# Mutating a nanobody against a putative restriction endonuclease from Chroococcales

The starting design was a 116-residue nanobody (VHH) modelled against several strands, nearby loops and a helix of a putative restriction endonuclease domain-containing protein from Chroococcales. All structures and effects on binding described here were computed, and none was measured.

Target sequence: MCNNQTYEVFSSDLRVWIPEHKRGVYPDVMVITGDAIFNENRQDEIVNPCLIFEVLSPSTSSYDRGDKFLYYRSISYLKEYILVDQVNYFIEHYTKTENNQWLLQEYQDINDMIKLNSIDIDLKISDIYENISITK

Starting nanobody: EVQLVESGGGQVETGGSLRLSCQASGSISLIYRDAWFRQRPGKEREFVATISRSDGSTTYGSSVKGRFTISRDNAKSTVYLQMNSLKPEDTAVYYCYAKAIFGSSWGQGTQVTVSS

This is the structural model for those sequences.
């Protein structure tokens, strides 16, 4: 993979438009490689995230695993979808394959690393959870 | 959280050199881009240099390009700004800045004074 592309990371303040489902959503974190593609010349809404993080709350976890992921999968640019649980130390990492399939990897050990393939960066799971309160 | 601590500031004569350091601690694996900014007397904070964690690519402000070099030592979790051919107009408080997944952080700043 070529590493010379620029990327930008946005947290909660930029809306994603999903044309196929006519829905706008605010991911907790999204990554764009290259230039942002805005919906209909709007400066607040993009269509081309390549990676999305969602921090699961007890009230949203089934939606984030179900219908929201269905909507995100219609985004042709999207290559990775990461779900970070707030109840337990548990991360689900979905990666789109070249076969138009999605590979799920699960992580439960906070000493593990997770690789963001889209931007070639390794994150410590313990670092991810340092920024997220575990709800019990 | 990411904490940043700058060091290496001080006084230097016109034409001299100085190297600033920025030590990162905390959730440092979340950092995807590091940068230096500066605030000159009576001016707003301005961009100086940035380096990407993914490919090491760098970008510089026009007033420092060719004279300043940003670099990173991953083993020490430290970002550097090598400042050469310093001019009085480079006198400023220099700030380290890190963009991370889930947010960004600023250092407290280090004073650089270039005497004529």
């Amino acid at each position: 993979m070529c590493n010379n592309q620029t990327y930008e990371v946005f947290s909660s303040d930029l809306r994603v438009w999903i044309p196929e489902h006519k829905r706008g959503v605010y991911p907790d974190v999204m990554v764009i490689t290259g230039d942002a593609i805005f919906n209909e010349n709007r400066q607040d809404e993009i269509v081309n995230p390549c990676l999305i993080f969602e921090v699961l709350s007890p009230s949203t976890s089934s939606y984030d695993r179900g219908d929201k992921f269905l909507y995100y999968r219609s985004i042709s640019y999207l290559k990775e979808y990461i779900l970070v649980d707030q109840v337990n130390y548990f991360i689900e990492h979905y990666t789109k394959t070249e076969n138009n399939q999605w590979l799920l990897q699960e992580y439960q050990d906070i000493n593990d690393m997770i690789k963001l393939n889209s931007i070639d960066i390794d994150l410590k799971i313990s670092d991810i959870y340092e920024n997220i309160s575990i709800t019990k | 959280e990411v904490q940043l601590v700058e060091s290496g500031g001080g006084q230097v004569e016109t034409g001299g050199s100085l190297r600033l350091s920025c030590q990162a601690s905390g959730s440092i694996s979340l950092i995807y881009r590091d940068a230096w900014f500066r605030q000159r007397p009576g001016k707003e904070r301005e961009f100086v240099a940035t380096i990407s964690r993914s490919d090491g690519s760098t970008t510089y402000g026009s007033s420092v390009k060719g004279r300043f070099t940003i670099s990173r030592d991953n083993a020490k979790s430290t970002v550097y700004l090598q400042m050469n051919s310093l001019k009085p107009e480079d006198t400023a408080v220099y700030y380290c800045y890190a963009k991370a997944i889930f947010g960004s952080s600023w250092g407290q700043g280090t004073q650089v004074t270039v005497s004529s």

Residues are numbered sequentially along each chain, without an antibody numbering scheme. The binder's first recognition loop, CDR1, lay against the helix. Its Ser27 hydrogen-bonded to target Glu130 and Asn131, its Ser29 bonded to target Asp127 and the Lys124 backbone, and its Leu30 rested on target Leu123, Asp127 and Ile128. Further along the loop, Tyr32 met target Tyr7 and Val9.

In CDR2, Ser54 touched target Tyr7 and Ile121. In CDR3, Lys99 formed a salt bridge with target Glu8, while Ile101 and Phe102 covered a largely hydrophobic target patch made of Val9, Val29, Phe53, Leu123, Ile128 and Asn131. Each candidate was made from, and compared with, the best design up to that point, called the reference.

1. G103Y placed an aromatic ring in CDR3, where the glycine had no lasting contact with the target. The score hardly changed, and the starting design remained the reference. Tyr103 lay against target Asn131, and the backbone of binder Glu1 bonded to target Glu130, but binder Phe102 lost its own contact with Asn131. One ring may simply have taken over from the other.

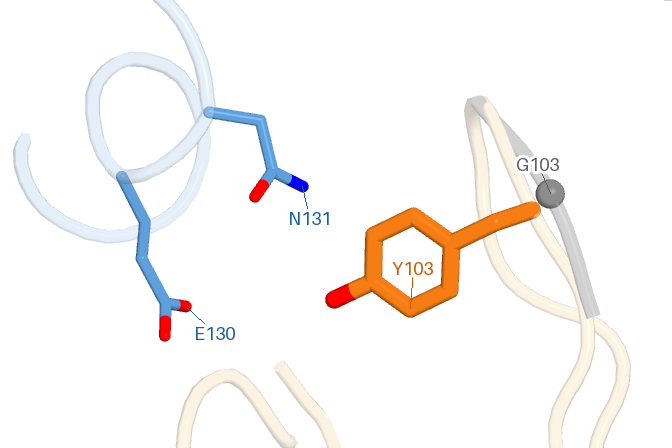
G103Y near target Glu130 and Asn131, with the old residue in gray, the new side chain in orange and target residues in blue. Dashes in these pictures mark polar contacts in a single prediction; a bond that most other predictions lack is treated as absent in the text.

2. S27R+S29D put charges on two CDR1 positions. Ser27 had touched target Asp127 and bonded to Glu130 and Asn131, while Ser29 had nestled against target Leu123 and Lys124, bonding to the Lys124 backbone and to Asp127. The calculation strongly disfavored the pair, and it was dropped. No reliable binding pose emerged, so new contacts could not be read. An aspartate next to target Asp127 would plausibly be repelled, though the bulky arginine may also have contributed.

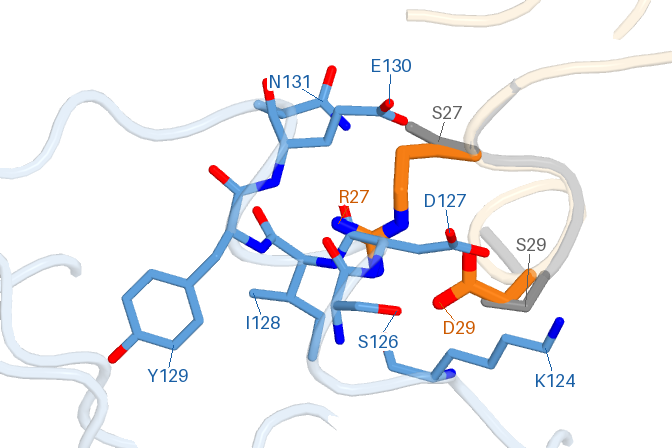
S27R+S29D superimposed on the reference pose, with target Lys124 and Ser126 through Asn131.

3. G26R+Y32M altered both ends of CDR1. Gly26 had only grazed target Asp127 and Glu130, whereas Tyr32 had leaned on target Tyr7 and Val9 and used its backbone to bond to Tyr7. This combination was expected to hurt binding greatly and was not kept. The nanobody could not be placed with confidence. Losing a flat ring against the strand is one possible cause, and losing glycine's backbone freedom is another.

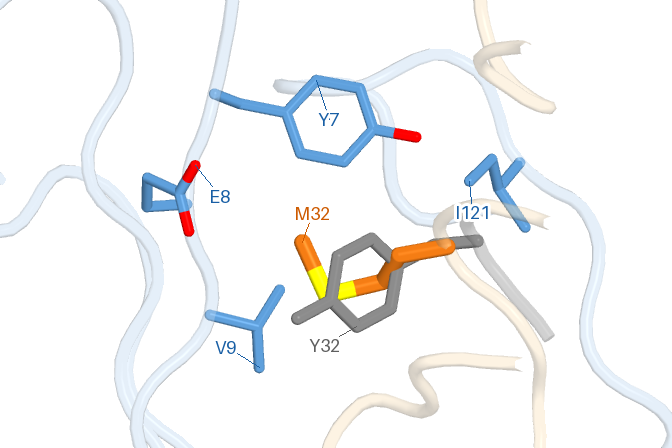
Y32M overlaid on the reference pose, beside target Tyr7, Glu8, Val9 and Ile121.

4. I28V+D55G trimmed two peripheral side chains. Ile28 in CDR1 had brushed target Asp127, and Asp55 in CDR2 had brushed target Asn4 and Gln5. The candidate was superior by the score and became the reference. Val28 kept the faint contact, and Gly55 made no steady one. Nearby, binder Arg53 gained a hydrogen bond to the backbone of target Asp122, and binder Ser54 left target Tyr7. Glycine may have let CDR2 settle differently, but the two mutations were not tested separately.

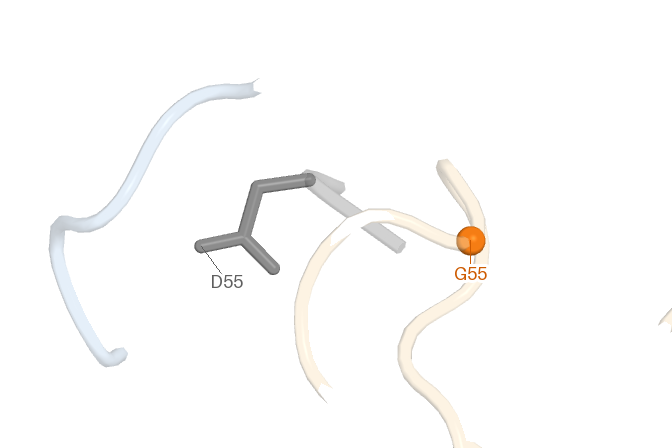
D55G with the previous binder superimposed on the new pose, and no target residue near enough to draw.

5. S52Y+S104D replaced a serine in CDR2 and another in CDR3, neither of which had consistently reached the target. The calculation favored the result, and both mutations were carried forward. Tyr52 packed against target Thr6 and Tyr7 and hydrogen-bonded to Glu8 and the Tyr7 backbone. Binder Tyr32 also gained a bond to the backbone of target Val9, and binder Ser54 to the backbones of target Ile119 and Asp120. Tyrosine can span a gap that serine cannot while still offering a hydroxyl, which could explain the gain. Asp104 made no steady contact, although an indirect contribution remained possible.

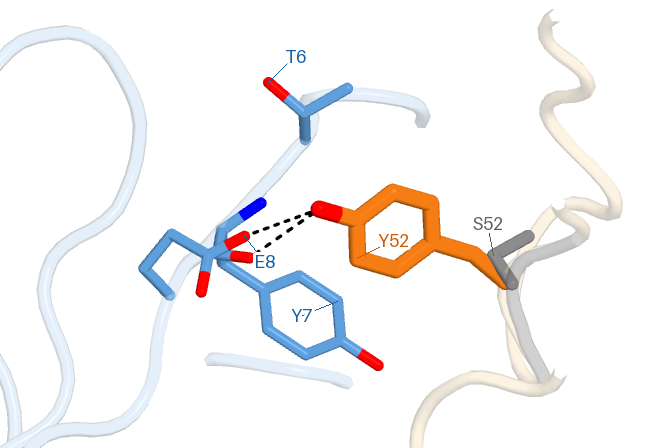
S52Y alongside target Thr6, Tyr7 and Glu8.

6. R53K exchanged one positive CDR2 side chain for another, at a position where the arginine had rested on target Ile121. This mutation was expected to help, and it joined the reference. Lys53 itself had no stable target contact. Binder Ser54 gained a hydrogen bond to target Asp120 and lost the one to the Ile119 backbone, while binder Tyr52 lost its bond to target Glu8. Removing the broad guanidinium group perhaps let Ser54 sit better, but these mixed changes did not clearly explain the improvement.

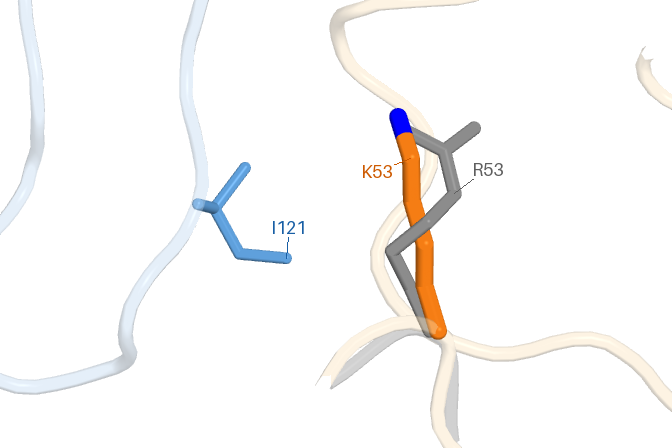
R53K and target Ile121.

7. S27K+V28H enlarged two neighbors in CDR1. Ser27 had touched target Asp127 and bonded to Glu130 and Asn131, and Val28 had only skimmed Asp127. By the score this candidate was far inferior, so the reference stood. Lys27 lay against the same target residues without the serine's hydrogen bonds, and His28 stayed marginal. The salt bridge from binder Lys99 to target Glu8 also disappeared. A lysine near acidic residues can look attractive, yet it formed no salt bridge here, suggesting that a short hydroxyl suited the helix better. The histidine's share of the loss was unknown.

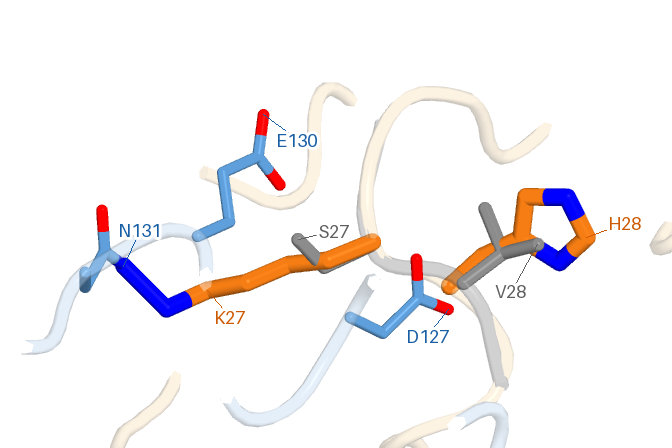
S27K+V28H beside target Asp127, Glu130 and Asn131.

8. L30Y+I101S changed two hydrophobic residues. Leu30 in CDR1 had contacted target Leu123, Asp127 and Ile128, and Ile101 in CDR3 had also pressed on Leu123. The pair was heavily disfavored by the calculation and was discarded. The prediction gave no trustworthy arrangement of the complex. Tyrosine may have been too large for the leucine's space, serine may have left nonpolar surface uncovered, or both may have mattered.

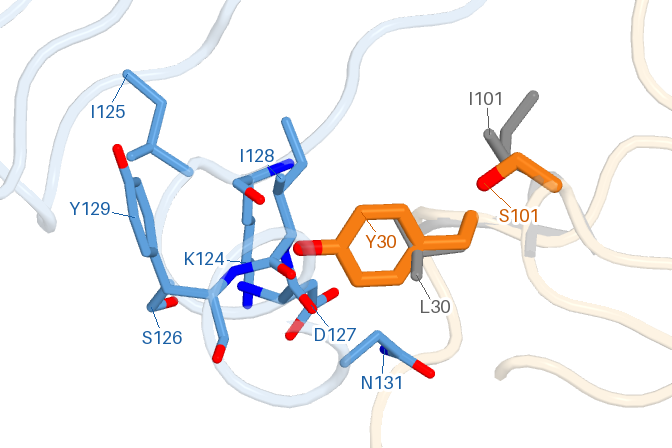
L30Y+I101S placed on the reference pose, with target Lys124 through Asn131.

9. G103Y was tried on the updated reference, in which Gly103 lightly touched target Ser11. The calculation had no clear preference, and the glycine stayed. Tyr103 again reached target Asn131, while binder Lys99 lost its salt bridge with target Glu8. The added packing apparently brought no net benefit.

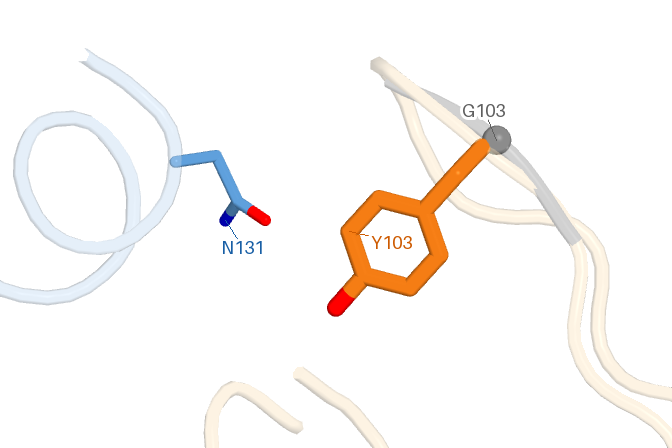
G103Y next to target Asn131.

10. L30I moved the branch point of the CDR1 side chain that sat on target Leu123, Asp127 and Ile128. It was expected neither to help nor to hurt and was not adopted. Ile30 kept Asp127 but traded the other partners for Asn131, and the backbone of binder Glu1 gained a bond to target Asn131. The site seemed to tolerate an aliphatic residue of the same size, even with shifted contacts.

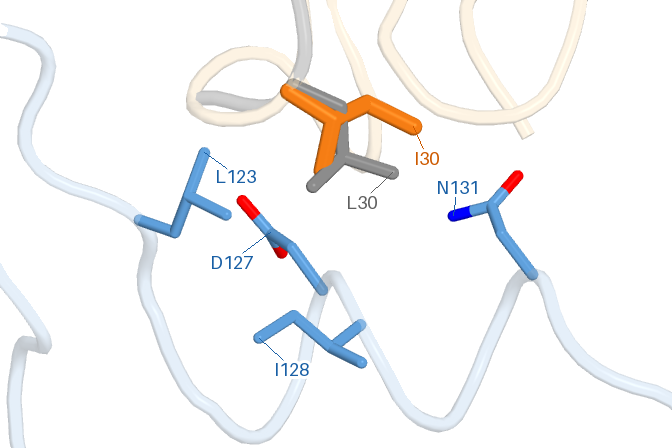
L30I among target Leu123, Asp127, Ile128 and Asn131.

11. K99E reversed the charge of the CDR3 residue that had formed a salt bridge with target Glu8. The reversal was favored by the calculation, giving a new reference. Glu99 had no persistent target contact, but the backbone of binder Tyr32 regained a hydrogen bond to target Tyr7. In this design, binder Arg33 paired with Glu8, so the target's charge still had a partner. The lysine's bridge was probably dispensable, and its removal may have let CDR1 sit better along the strand.

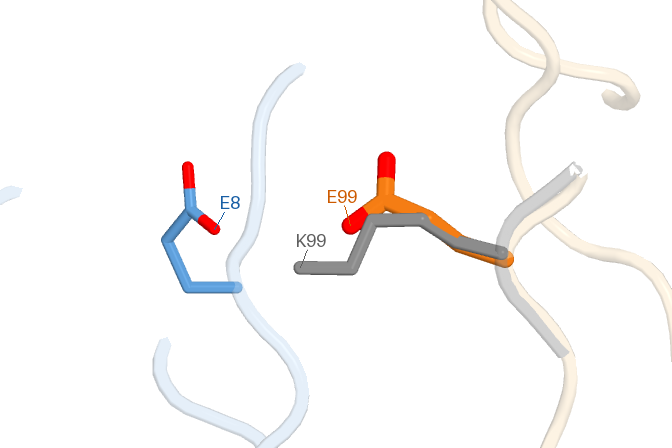
K99E and target Glu8.

12. S27K+R33K introduced two lysines into CDR1. Ser27 had touched target Asp127 and bonded to Glu130, while Arg33 had paired with target Glu8 and bonded to the Tyr7 backbone. The candidate was inferior by the score and was set aside. Lys27 lay along target Asp127 and Glu130 and bonded to Asn131, but Lys33 kept neither of the arginine's interactions. Binder Leu30 lost target Ile128, and binder Phe102 exchanged target Asn131 for Phe53. Arginine's forked tip can engage a carboxylate and a backbone together, which lysine may have been unable to copy, although either mutation could have caused the decline.

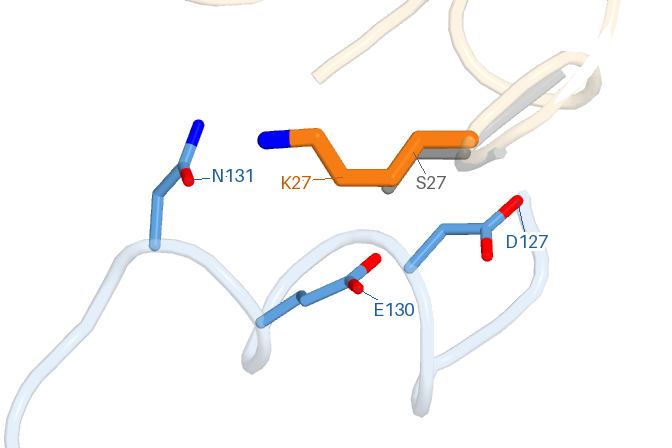
S27K with target Asp127, Glu130 and Asn131.

13. V28T+Y52S made position 28 polar and restored the original serine at 52. Val28 had scarcely met target Asp127, whereas Tyr52 had covered target Thr6 and Tyr7 and bonded to the Tyr7 backbone. These mutations were expected to hurt, and the reference was retained. Thr28 remained marginal, and Ser52 only just reached Tyr7. Binder Ser54 lost its hold on target Asp120. New packing appeared, with binder Tyr32 and Lys53 on target Ile121 and binder Phe102 on target Phe53, but evidently did not compensate. Together with candidate 5, this pointed to a useful role for Tyr52, though neither comparison isolated it.

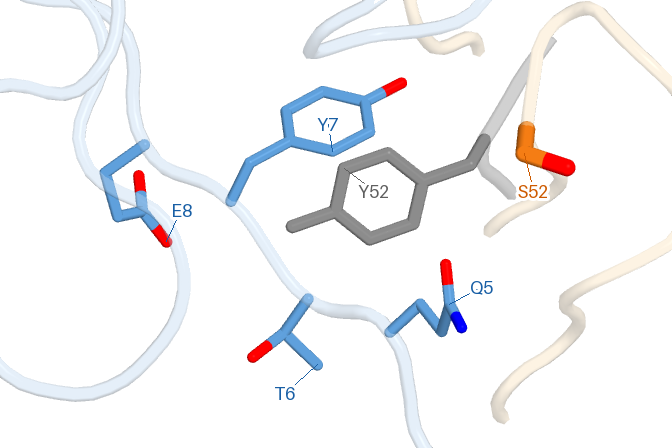
Y52S beside target Gln5, Thr6, Tyr7 and Glu8.

14. S29F+F102I added a ring to CDR1 and removed one from CDR3. Ser29 had fitted against target Leu123 and Lys124, bonding to Asp127 and the Lys124 backbone, and Phe102 had contacted target Val29, Ile128 and Asn131. The calculation disfavored this candidate by a wide margin, and neither mutation was kept. There was no dependable pose to inspect. Phenylalanine cannot supply the serine's side-chain hydrogen bonds and probably crowded its site, while the smaller isoleucine may have covered the hydrophobic patch less well.

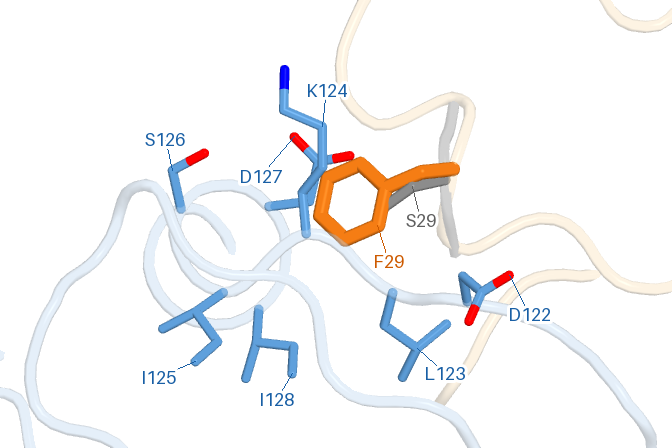
S29F superimposed on the reference pose, with target Asp122 through Ile128.

15. G103Y was tested in the reference carrying Glu99, where Gly103 had no regular target partner. The score was again about level, and the mutation was left out. Tyr103 touched target Asn131, but binder Phe102 lost that contact and binder Tyr32 lost its backbone bond to target Tyr7. As before, the ring seemed to redistribute contacts without improving the interface.

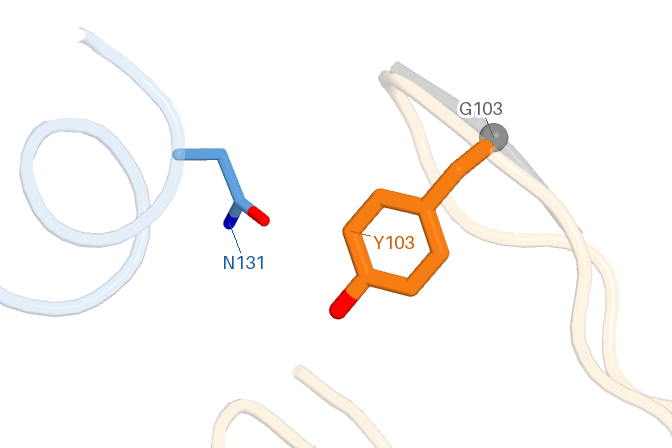
G103Y shown with target Asn131.

The best design overall was candidate 11, which carried I28V+S52Y+R53K+D55G+K99E+S104D. It was far superior to the starting design by the score, and its interface was predicted with confidence.

Final nanobody: EVQLVESGGGQVETGGSLRLSCQASGSVSLIYRDAWFRQRPGKEREFVATIYKSGGSTTYGSSVKGRFTISRDNAKSTVYLQMNSLKPEDTAVYYCYAEAIFGDSWGQGTQVTVSS

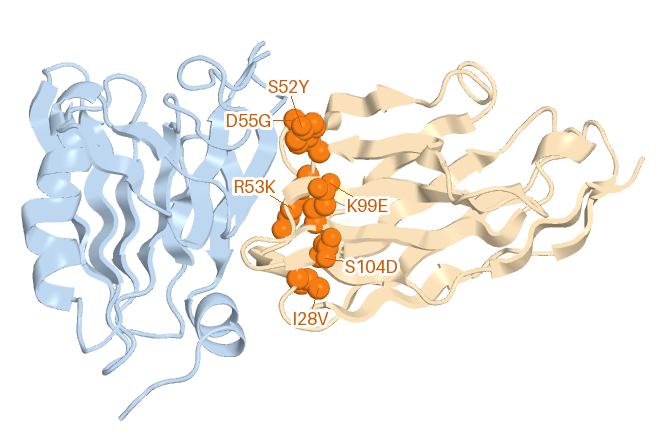
The whole final complex, with the target in pale blue, the binder in pale orange and side chains that differ from the start as orange spheres.

At the target's helix and the strand leading to it, the predictions favored small hydrogen-bonding side chains: binder Ser27 against target Asp127 and Glu130, and binder Ser29 against target Lys124 and Asp127. Beside them, the favored designs kept hydrophobic cover over target Val29, Phe53, Leu123 and Ile128. That came from binder Ile101, Phe102 and a medium aliphatic residue at 30, either leucine or isoleucine.

Along target Thr6 to Val9, the predictions favored residues that combined packing or charge pairing with hydrogen bonds involving the backbone, namely binder Tyr32, Arg33 and Tyr52. Binder Ser54 added a small polar partner for target Asp120. Lysine was preferred to arginine at binder position 53, and glutamate to lysine at 99, although neither replacement steadily touched the target.

The calculations argued against bulky or charged residues at binder positions 27 and 29, a large ring at 30, and giving up the side chains at 32, 33, 52, 101 or 102. Those warnings all came from paired mutations, so each is tentative for any single position. A tyrosine at 103 added a contact each time it was tried, yet brought no predicted gain in binding.